# Designing a nanobody against a Fulvivirgaceae response regulator

The target is a response regulator from unclassified Fulvivirgaceae, possibly a single domain of it.

Target sequence: MMKSILLIDDEDINLFILQNLLRLSKIDADIVFFNTSQKGINYLEDLIAKGAEFPDLILLDIEMPVMNGWDFLEVYKKFQKSYTYGSKVIIFTTSIVEQDMAKAKSYEEVEDFVNKPMTIELLKSIQQEHFVN

Starting nanobody, numbered sequentially along the chain: QVQLQESGGGSVQAGGSLKLSCAASGRDFSTDAIGWFRQAPGQDREFVATILSSGLTLYADSVKGRFTISRDNAKNTGYLQMNSLKPEDTAVYYCAAIEGGYSSTGSAADYWGQGTQVTVSS

The two are predicted to dock like this:
Amino acid sequence: MMKSILLIDDEDINLFILQNLLRLSKIDADIVFFNTSQKGINYLEDLIAKGAEFPDLILLDIEMPVMNGWDFLEVYKKFQKSYTYGSKVIIFTTSIVEQDMAKAKSYEEVEDFVNKPMTIELLKSIQQEHFVN
Amino acid sequence: QVQLQESGGGSVQAGGSLKLSCAASGRDFSTDAIGWFRQAPGQDREFVATILSSGLTLYADSVKGRFTISRDNAKNTGYLQMNSLKPEDTAVYYCAAIEGGYSSTGSAADYWGQGTQVTVSS
Repeated sequence: MMKSILLIDDEDINLFILQNLLRLSKIDADIVFFNTSQKGINYLEDLIAKGAEFPDLILLDIEMPVMNGWDFLEVYKKFQKSYTYGSKVIIFTTSIVEQDMAKAKSYEEVEDFVNKPMTIELLKSIQQEHFVN
Repeated sequence: QVQLQESGGGSVQAGGSLKLSCAASGRDFSTDAIGWFRQAPGQDREFVATILSSGLTLYADSVKGRFTISRDNAKNTGYLQMNSLKPEDTAVYYCAAIEGGYSSTGSAADYWGQGTQVTVSS
């Protein structure tokens, strides 16, 4: 059951879309959003320091300035598995480049690669495929 | 040192209006999200509204159409205009700031104000 989502995306319209789609889909999930990868990493490090659980779902954009989504994954993969095992990372991007899809598969931490925009159908598919008990 | 200070609270009759302010000092908040949360006695803190640095606004369903969030970056201040107030809106209202982000529960907020009481009598 998906109850917490971390969205990392430099375009905040994607937060607005996600919030509305969760409401329309009646999915009761809380959102934390950051417009940079570095702030997303800082947030996860703070959760570790507080002994708090990581979010159920991390929606990660790839194309971001300064620290892109691949840079995020290089840091993320260094966290101990005791912190990350309950989280699913899904790359959420406009990229249709086969090389990006292949690169995503090289990260054990990445559960799926999905394309923008978020839709009700995609959101339900993520819940069905990755969060069904 | 970074501070958020709420003002504009008070008592009002049902159907009335109040305008809350969140004055920030100690840093420039123009790149932060400014959010409003509220807590009634014996209740969990609840999300009210947020305005992102882009100007994008998000509202709780319970206040949509009645409350308007805004900001004036030149004054380093956020505002919450509360119209058509109901007794259920009675709470301590807190402003919060999140550097480059948003949090629906406030769990990711970097800064919090001390709160201002809003009381709506029937």

All structures and binding changes here are computed, not measured, and reflect how a structure prediction model rates each variant's interface.

## 1. A109V

The substitution A109V, in the binder's CDR3, is predicted to be beneficial. Neither alanine nor valine makes a consistent contact with the target here. Nearby, binder Ser107 gains a hydrogen bond to target Tyr43, while binder Leu58 loses its packing against target Phe16. The branched side chain may adjust how the loop sits, but any such effect is indirect. Val109 is carried forward.

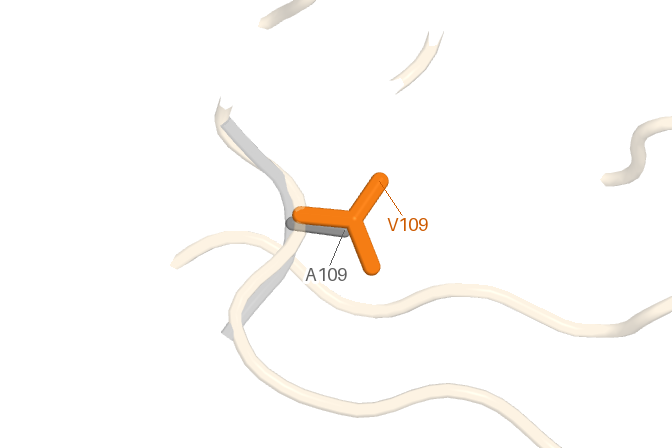
A109V, with no target residue near enough to draw; close-ups show the old side chain in gray, the new one in orange and target residues in blue. These views use one predicted model apiece and draw its polar contacts as dashes; only those that persist from model to model count as bonds in the text.

## 2. L56P and L58M

Making L56P and L58M together in CDR2 is predicted to be deleterious relative to the best design so far. Binder Leu56 rests against target Asp12 and Phe16, whereas proline reaches only Phe16. Met58 keeps the contact with target Leu15 and trades Gln19 for Phe16. Binder Asp61 also loses its salt bridge to target Arg23. Proline's shorter reach and constrained backbone could be responsible, but the substitutions are not separated. Both leucines stay.

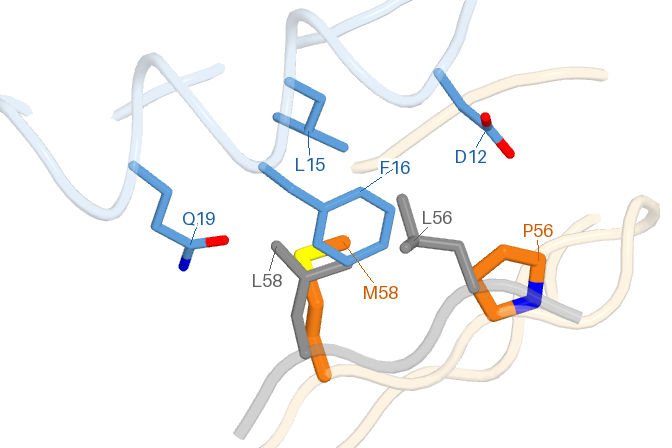
L56P and L58M beside target Asp12, Leu15, Phe16 and Gln19.

## 3. G100R and T105S

The CDR3 pair G100R and T105S is predicted to be beneficial. Arg100 retains glycine's main-chain hydrogen bond with target Asn35, and Ser105 lies against target Asp30 as threonine did. The gains appear elsewhere: binder Ser104 forms a hydrogen bond to Asp30, and binder Asp110 forms a salt bridge with target Lys39. These polar links may explain the improvement, though neither substitution can be credited alone. Both are kept.

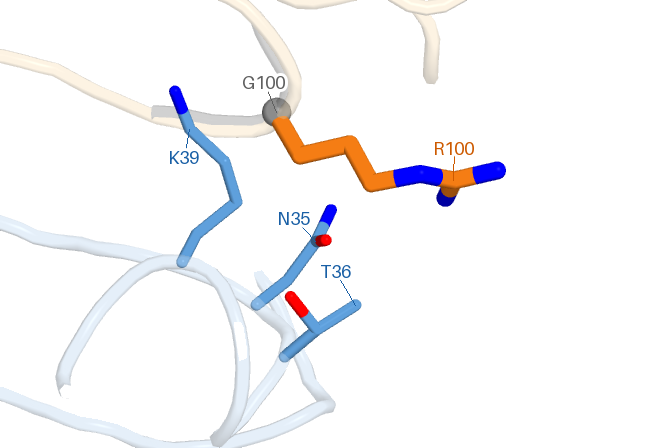
G100R near target Asn35, Thr36 and Lys39.

## 4. Y59D and S103T

Combining Y59D in CDR2 with S103T in CDR3 is predicted to be strongly deleterious. Binder Tyr59 only grazes target Gln19, and aspartate comes no closer than a glancing contact with target Arg23. Thr103, like serine, skims target Ile31 and Val32. Such small contact changes do not explain so large a decline, and the mutant is discarded.

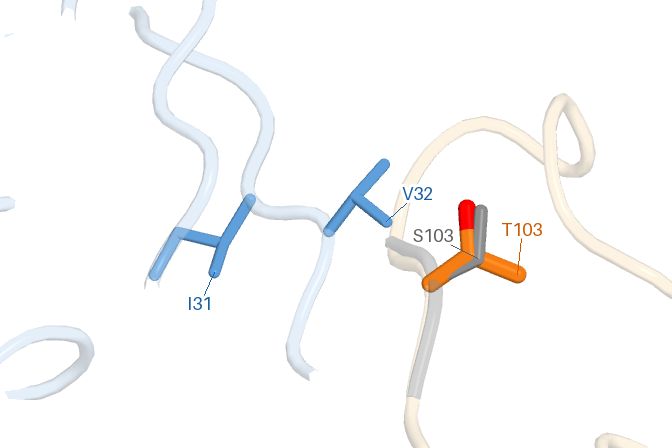
S103T next to target Ile31 and Val32.

## 5. L52R and R100V

For L52R in CDR2 with R100V in CDR3, the prediction is strongly deleterious. The nanobody adopts a different pose. Binder Leu52 had rested on target Asp12, but Arg52 forms salt bridges with target Asp112 and Glu129. Val100 also lies against Asp112, and the main-chain bond to target Asn35 is gone. New salt bridges need not make up for leaving the original arrangement. Neither substitution is kept.

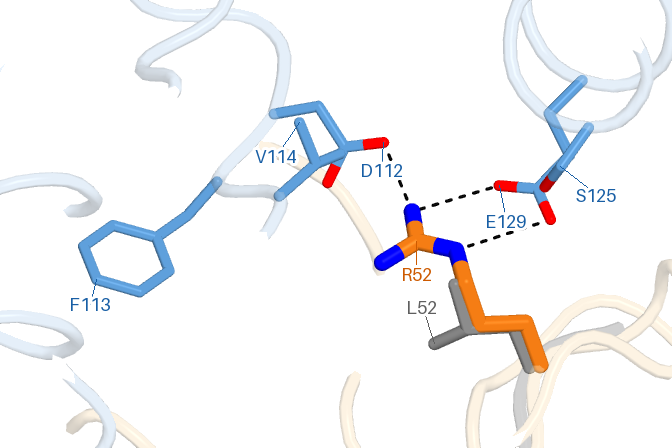
L52R near target Asp112, Phe113, Val114, Ser125 and Glu129, with the old binder laid onto the new pose.

## 6. L58W and S104Y

The mutant carrying L58W and S104Y is predicted to be strongly deleterious, and the model cannot place it reliably. In the best design so far, binder Leu58 sits against target Leu15 and Gln19. Binder Ser104 hydrogen-bonds through its hydroxyl to target Asp30 and the backbone of Ile31, and also pairs with Ile31 main chain to main chain. A large aromatic ring might crowd either site. Both substitutions are dropped.

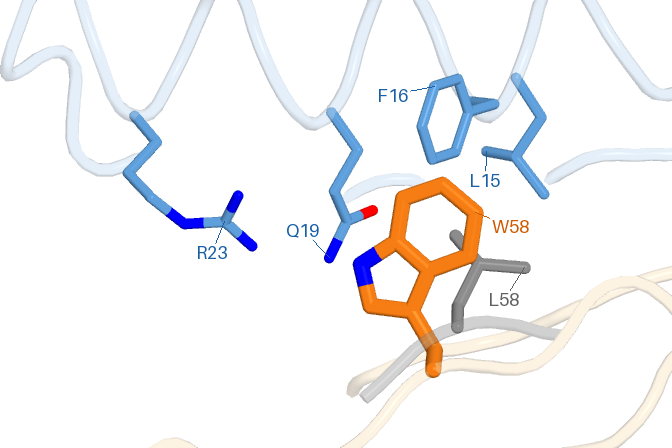
L58W with target Leu15, Phe16, Gln19 and Arg23.

## 7. E99Q and S104V

Together, E99Q and S104V in CDR3 are predicted to be strongly deleterious. Binder Glu99 lightly contacts target Phe34 and Lys39; glutamine lies more closely against Lys39 but has no negative charge to complement it. Val104 retains main-chain pairing with target Ile31 but lacks the hydroxyl that bonded to Asp30 and Ile31. Binder Ser105 picks up hydrogen bonds to Asp30, while binder Tyr102 loses its packing with Ile31. Losing the charge or the hydroxyl could be costly, and the mutant is set aside.

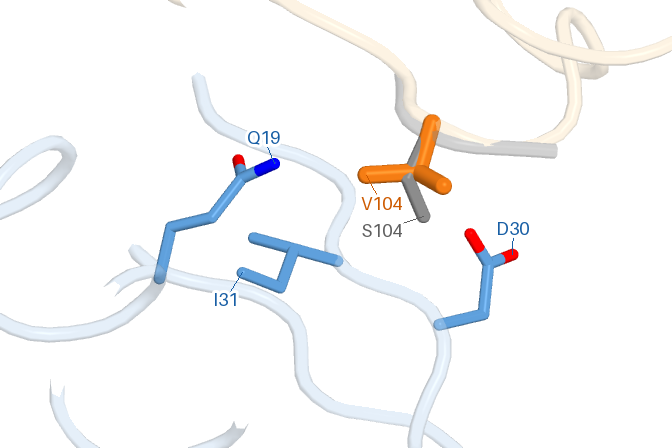
S104V beside target Gln19, Asp30 and Ile31.

## 8. Y59F and E99W

A strongly deleterious effect is predicted for Y59F with E99W. No dependable binding pose emerges, so the new contacts are unknown. Binder Tyr59, which skims target Gln19, loses its hydroxyl, and binder Glu99 exchanges an acid near target Lys39 for a bulky ring. The second change is chemically more drastic, but this mutant cannot assign the cause. Neither is retained.

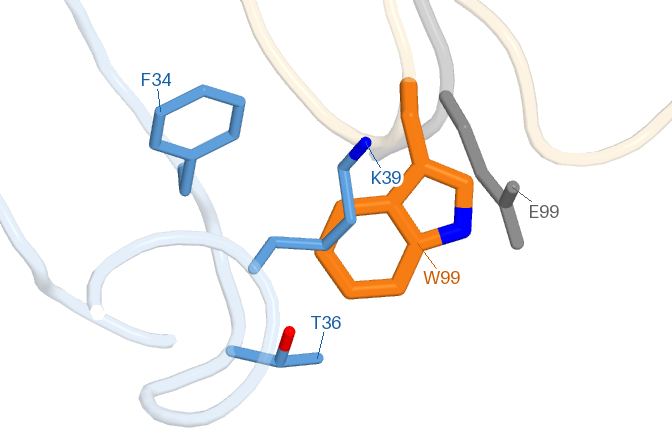
E99W near target Phe34, Thr36 and Lys39, with the variant laid onto the earlier design's pose.

## 9. L56F and S103D

Pairing L56F with S103D is predicted to be strongly deleterious. Binder Phe56 keeps leucine's contact with target Asp12 but shifts from Phe16 to Ile13. Asp103 remains at the fringe of target Ile31 and Val32. Losing Phe16, or putting a charge beside nonpolar residues and close in sequence to the target's Asp30, might account for the decline. The best design so far stands.

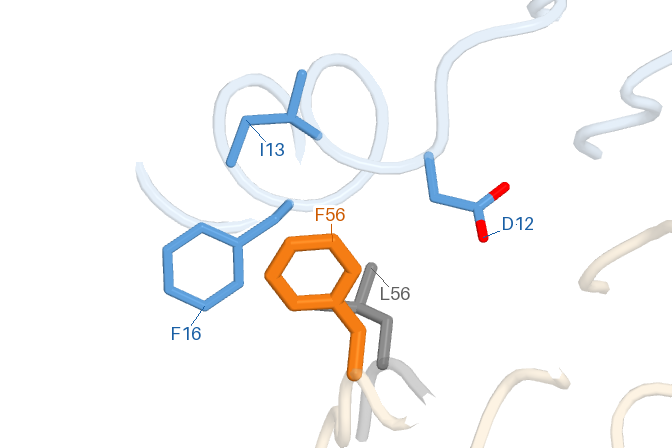
L56F among target Asp12, Ile13 and Phe16.

## 10. L58A and S104D

L58A and S104D are jointly predicted to be strongly deleterious, leaving the nanobody's placement uncertain. Alanine removes most of the binder side chain that meets target Leu15 and Gln19. Aspartate replaces a hydrogen-bond donor with a negative charge where binder Ser104 meets target Asp30, so repulsion is plausible. Both are discarded.

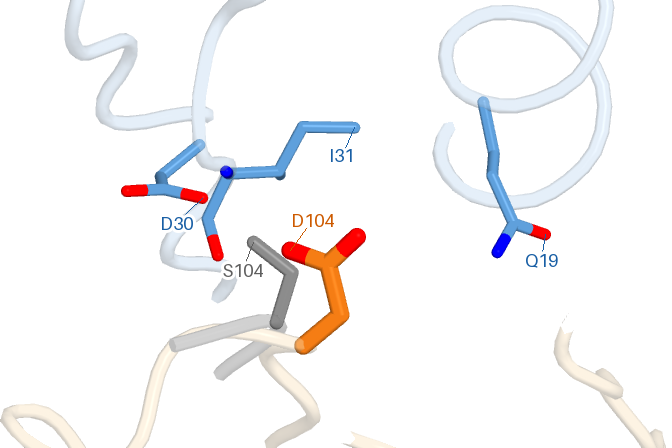
S104D near target Gln19, Asp30 and Ile31, with the variant laid onto the earlier design's pose.

## 11. I98Y and R100G

Introducing I98Y along with R100G, which restores the starting glycine, is predicted to be beneficial. Binder Ile98 brushed target Phe34, whereas tyrosine has no consistent target contact. Gly100 preserves the main-chain bond with target Asn35.

In CDR2, binder Ser53 gains side-chain and backbone hydrogen bonds to target Asp12, and Ser54 adds a backbone bond to it. Some packing is lost: binder Leu56 with Asp12, Leu58 with target Leu15, and Tyr102 with target Ile31. The nanobody may settle slightly differently, letting its serines surround the carboxylate. Which substitution drives this is unresolved, and both are carried forward.

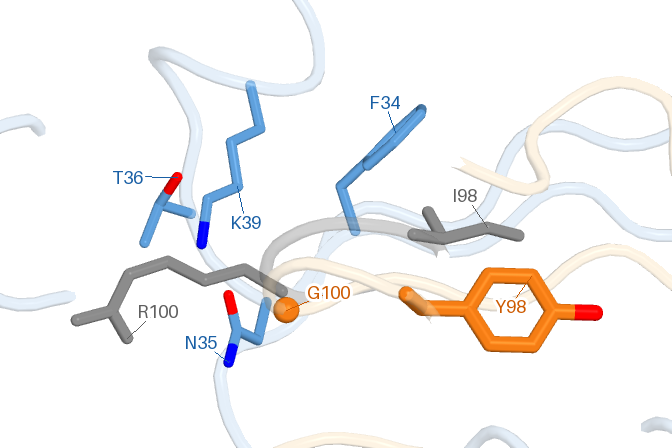
I98Y and R100G with target Phe34, Asn35, Thr36 and Lys39.

## 12. G101M

On its own, G101M in CDR3 is predicted to be strongly deleterious. Binder Gly101 skims target Phe33 and Phe34, and methionine makes fuller contact with Phe34. Binder Leu56 and Leu58 regain their lost packing, but Ser53 loses its hydrogen bonds to target Asp12 and Leu52 leaves target Leu15. The added side chain may shift the nanobody, gaining a local contact at CDR2's expense. Glycine stays.

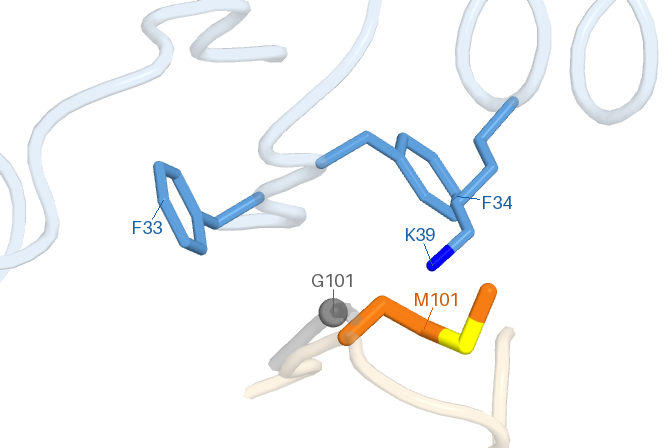
G101M beside target Phe33, Phe34 and Lys39.

## 13. G100E

The single substitution G100E is predicted to be strongly deleterious. The model finds no reliable pose, so the main-chain bond from binder position 100 to target Asn35 cannot be assessed. Having target Lys39 nearby does not make an acid suitable. Size alone is an incomplete explanation, since arginine was accommodated here before Tyr98 was introduced. Gly100 is retained.

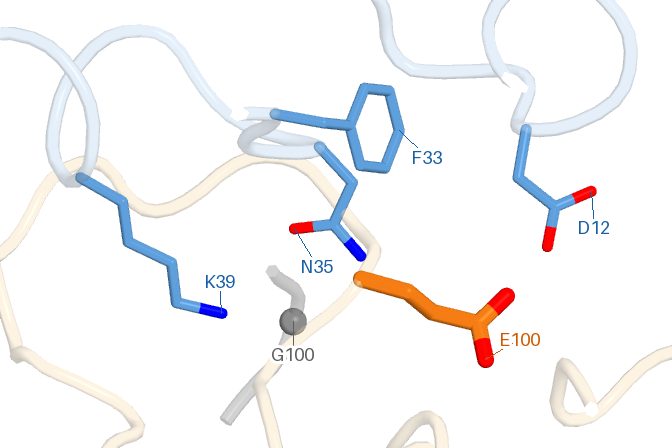
G100E near target Asp12, Phe33, Asn35 and Lys39, with the variant laid onto the earlier design's pose.

## 14. G100N and S103T

With G100N and S103T, the predicted effect is strongly deleterious. Binder Asn100 loses the main-chain bond to target Asn35 and makes only light contacts there and with Phe33, Phe34 and Lys39. Thr103 loosens serine's contact with target Val32, and binder Ser53 lets go of target Asp12. S103T has now appeared in two poor mutants, though never alone. Both substitutions are dropped.

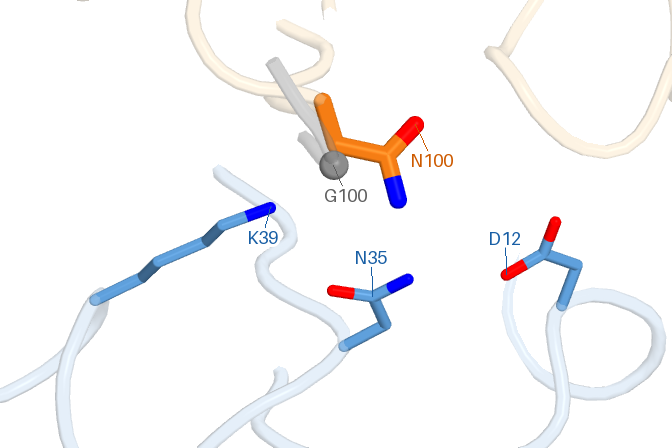
G100N with target Asp12, Asn35 and Lys39.

## 15. S103N and S104A

The neighboring substitutions S103N and S104A are predicted to be strongly deleterious. Binder Asn103 still lies against target Val32, but Ala104 loses all of serine's hydrogen bonds to target Asp30 and Ile31. Binder Tyr102 also loses its bond to target Gln19, and Ser53 its backbone bond to target Asp12. Alanine is small, so the contacts point toward the missing hydroxyl, although Asn103 may contribute. Both serines remain.

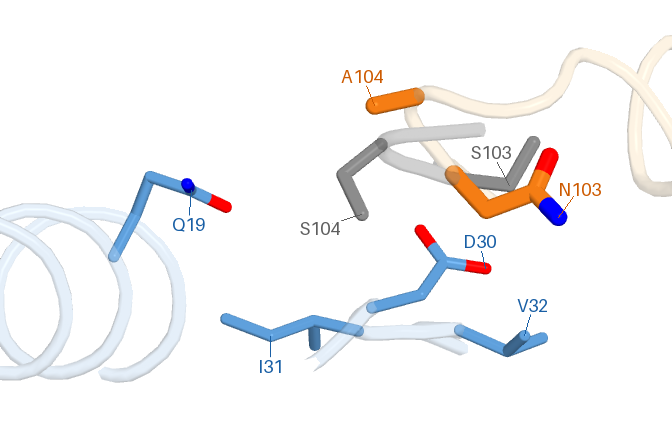
S103N and S104A beside target Gln19, Asp30, Ile31 and Val32.

## 16. S54G and L58Y

In CDR2, S54G plus L58Y is predicted to be strongly deleterious. Gly54 gives up serine's side-chain and backbone hydrogen bonds to target Asp12, and binder Ser53 loses its backbone bond too. Tyr58 keeps the contact with target Gln19 and hydrogen-bonds to Arg23, but leaves Phe16. The new bond apparently cannot offset these losses, and the mutant is not kept.

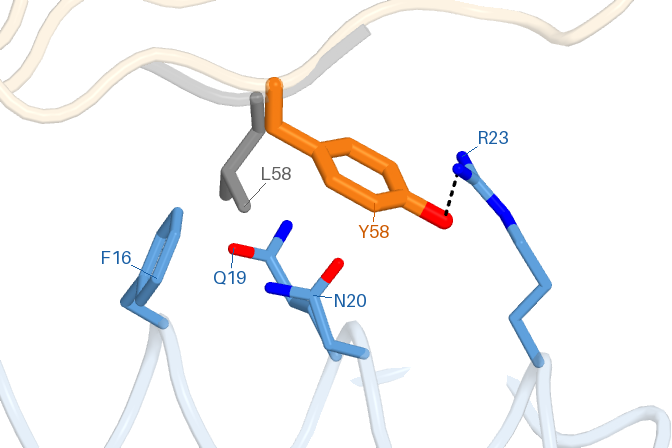
L58Y among target Phe16, Gln19, Asn20 and Arg23.

## 17. G100A

The substitution G100A is predicted to be strongly deleterious. Binder Ala100 keeps the main-chain bond with target Asn35 and adds contact with Lys39. Yet binder Ser53 loses its hydrogen bonds to target Asp12, and Ser54 loses its backbone bond. That network was also absent with Arg100, suggesting that glycine helps permit it in the Tyr98 background. Gly100 stays.

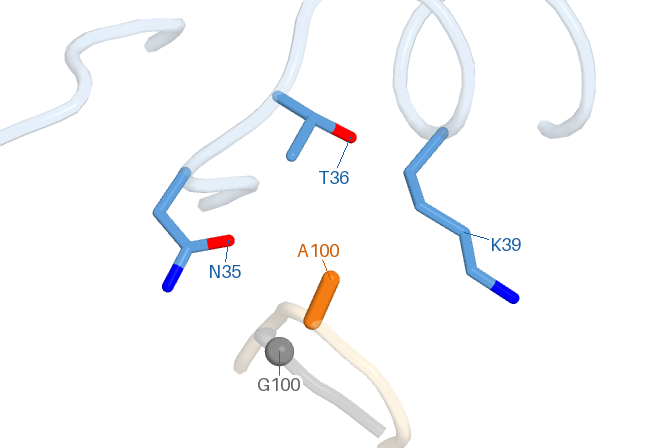
G100A next to target Asn35, Thr36 and Lys39.

## 18. Y102L and S104I

The CDR3 combination Y102L and S104I is predicted to be strongly deleterious. Binder Leu102 keeps the contact with target Leu15 and main-chain pairing with Phe33, but loses tyrosine's packing with Phe33 and hydrogen bond to Gln19. Ile104 touches Gln19 and makes backbone bonds to target Asp30 and Ile31, without serine's hydroxyl bonds. The CDR2 network around target Asp12 also thins. Main-chain pairing alone appears insufficient, and neither substitution is adopted.

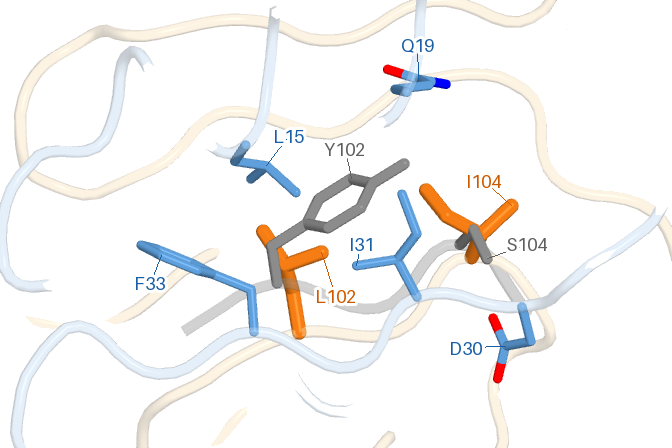
Y102L and S104I with target Leu15, Gln19, Asp30, Ile31 and Phe33.

## What this target wants from a binder

The best design overall is mutant 11, which differs from the start by I98Y, T105S and A109V. Its interface is modelled with confidence, and its predicted binding is far better than the starting nanobody's.

Final sequence: QVQLQESGGGSVQAGGSLKLSCAASGRDFSTDAIGWFRQAPGQDREFVATILSSGLTLYADSVKGRFTISRDNAKNTGYLQMNSLKPEDTAVYYCAAYEGGYSSSGSAVDYWGQGTQVTVSS

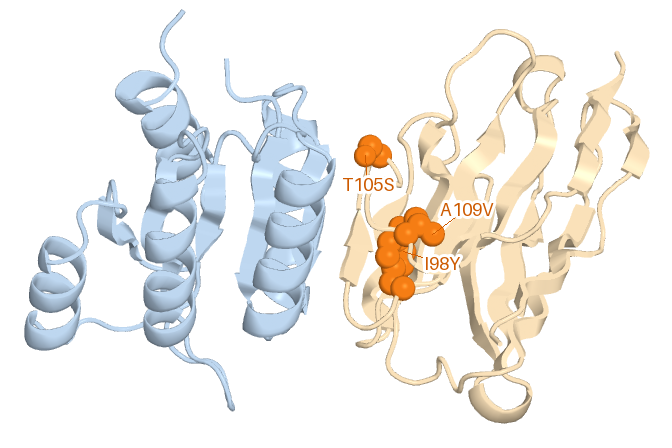
The whole final complex, with the target in pale blue, the binder in pale orange and side chains that differ from the start as orange spheres.

The predictions favor a CDR3 that pairs its backbone with the target's exposed strand and adjoining loop: binder Ser104 with target Ile31, Tyr102 with Phe33, and Gly100 with Asn35. They favor glycine at binder positions 100 and 101 in this background, and small serines at 103 to 105. The Ser104 hydroxyl bonds to target Asp30 and Ile31, while Tyr102 offers a ring for target Leu15 and Phe33 and a hydroxyl for Gln19. Every replacement at 102, 103 or 104 fared poorly, though always alongside another substitution.

On the neighboring helix, the predictions favor small hydrogen-bond donors, binder Ser53 and Ser54, around target Asp12. Binder Leu52, Leu56 and Leu58 supply medium-sized nonpolar side chains against target Ile13, Leu15, Phe16 and Gln19. At the edges, binder Asp61 complements target Arg23, and Glu99 lies by target Lys39.

The predictions disfavor adding bulk or charge to these close-fitting positions, removing the bonding hydroxyls, and gaining a local contact at the cost of the Asp12 network. Binder positions 98 and 109, which changed in improved mutants without consistently touching the target, suggest that the residues supporting the loop deserve attention too.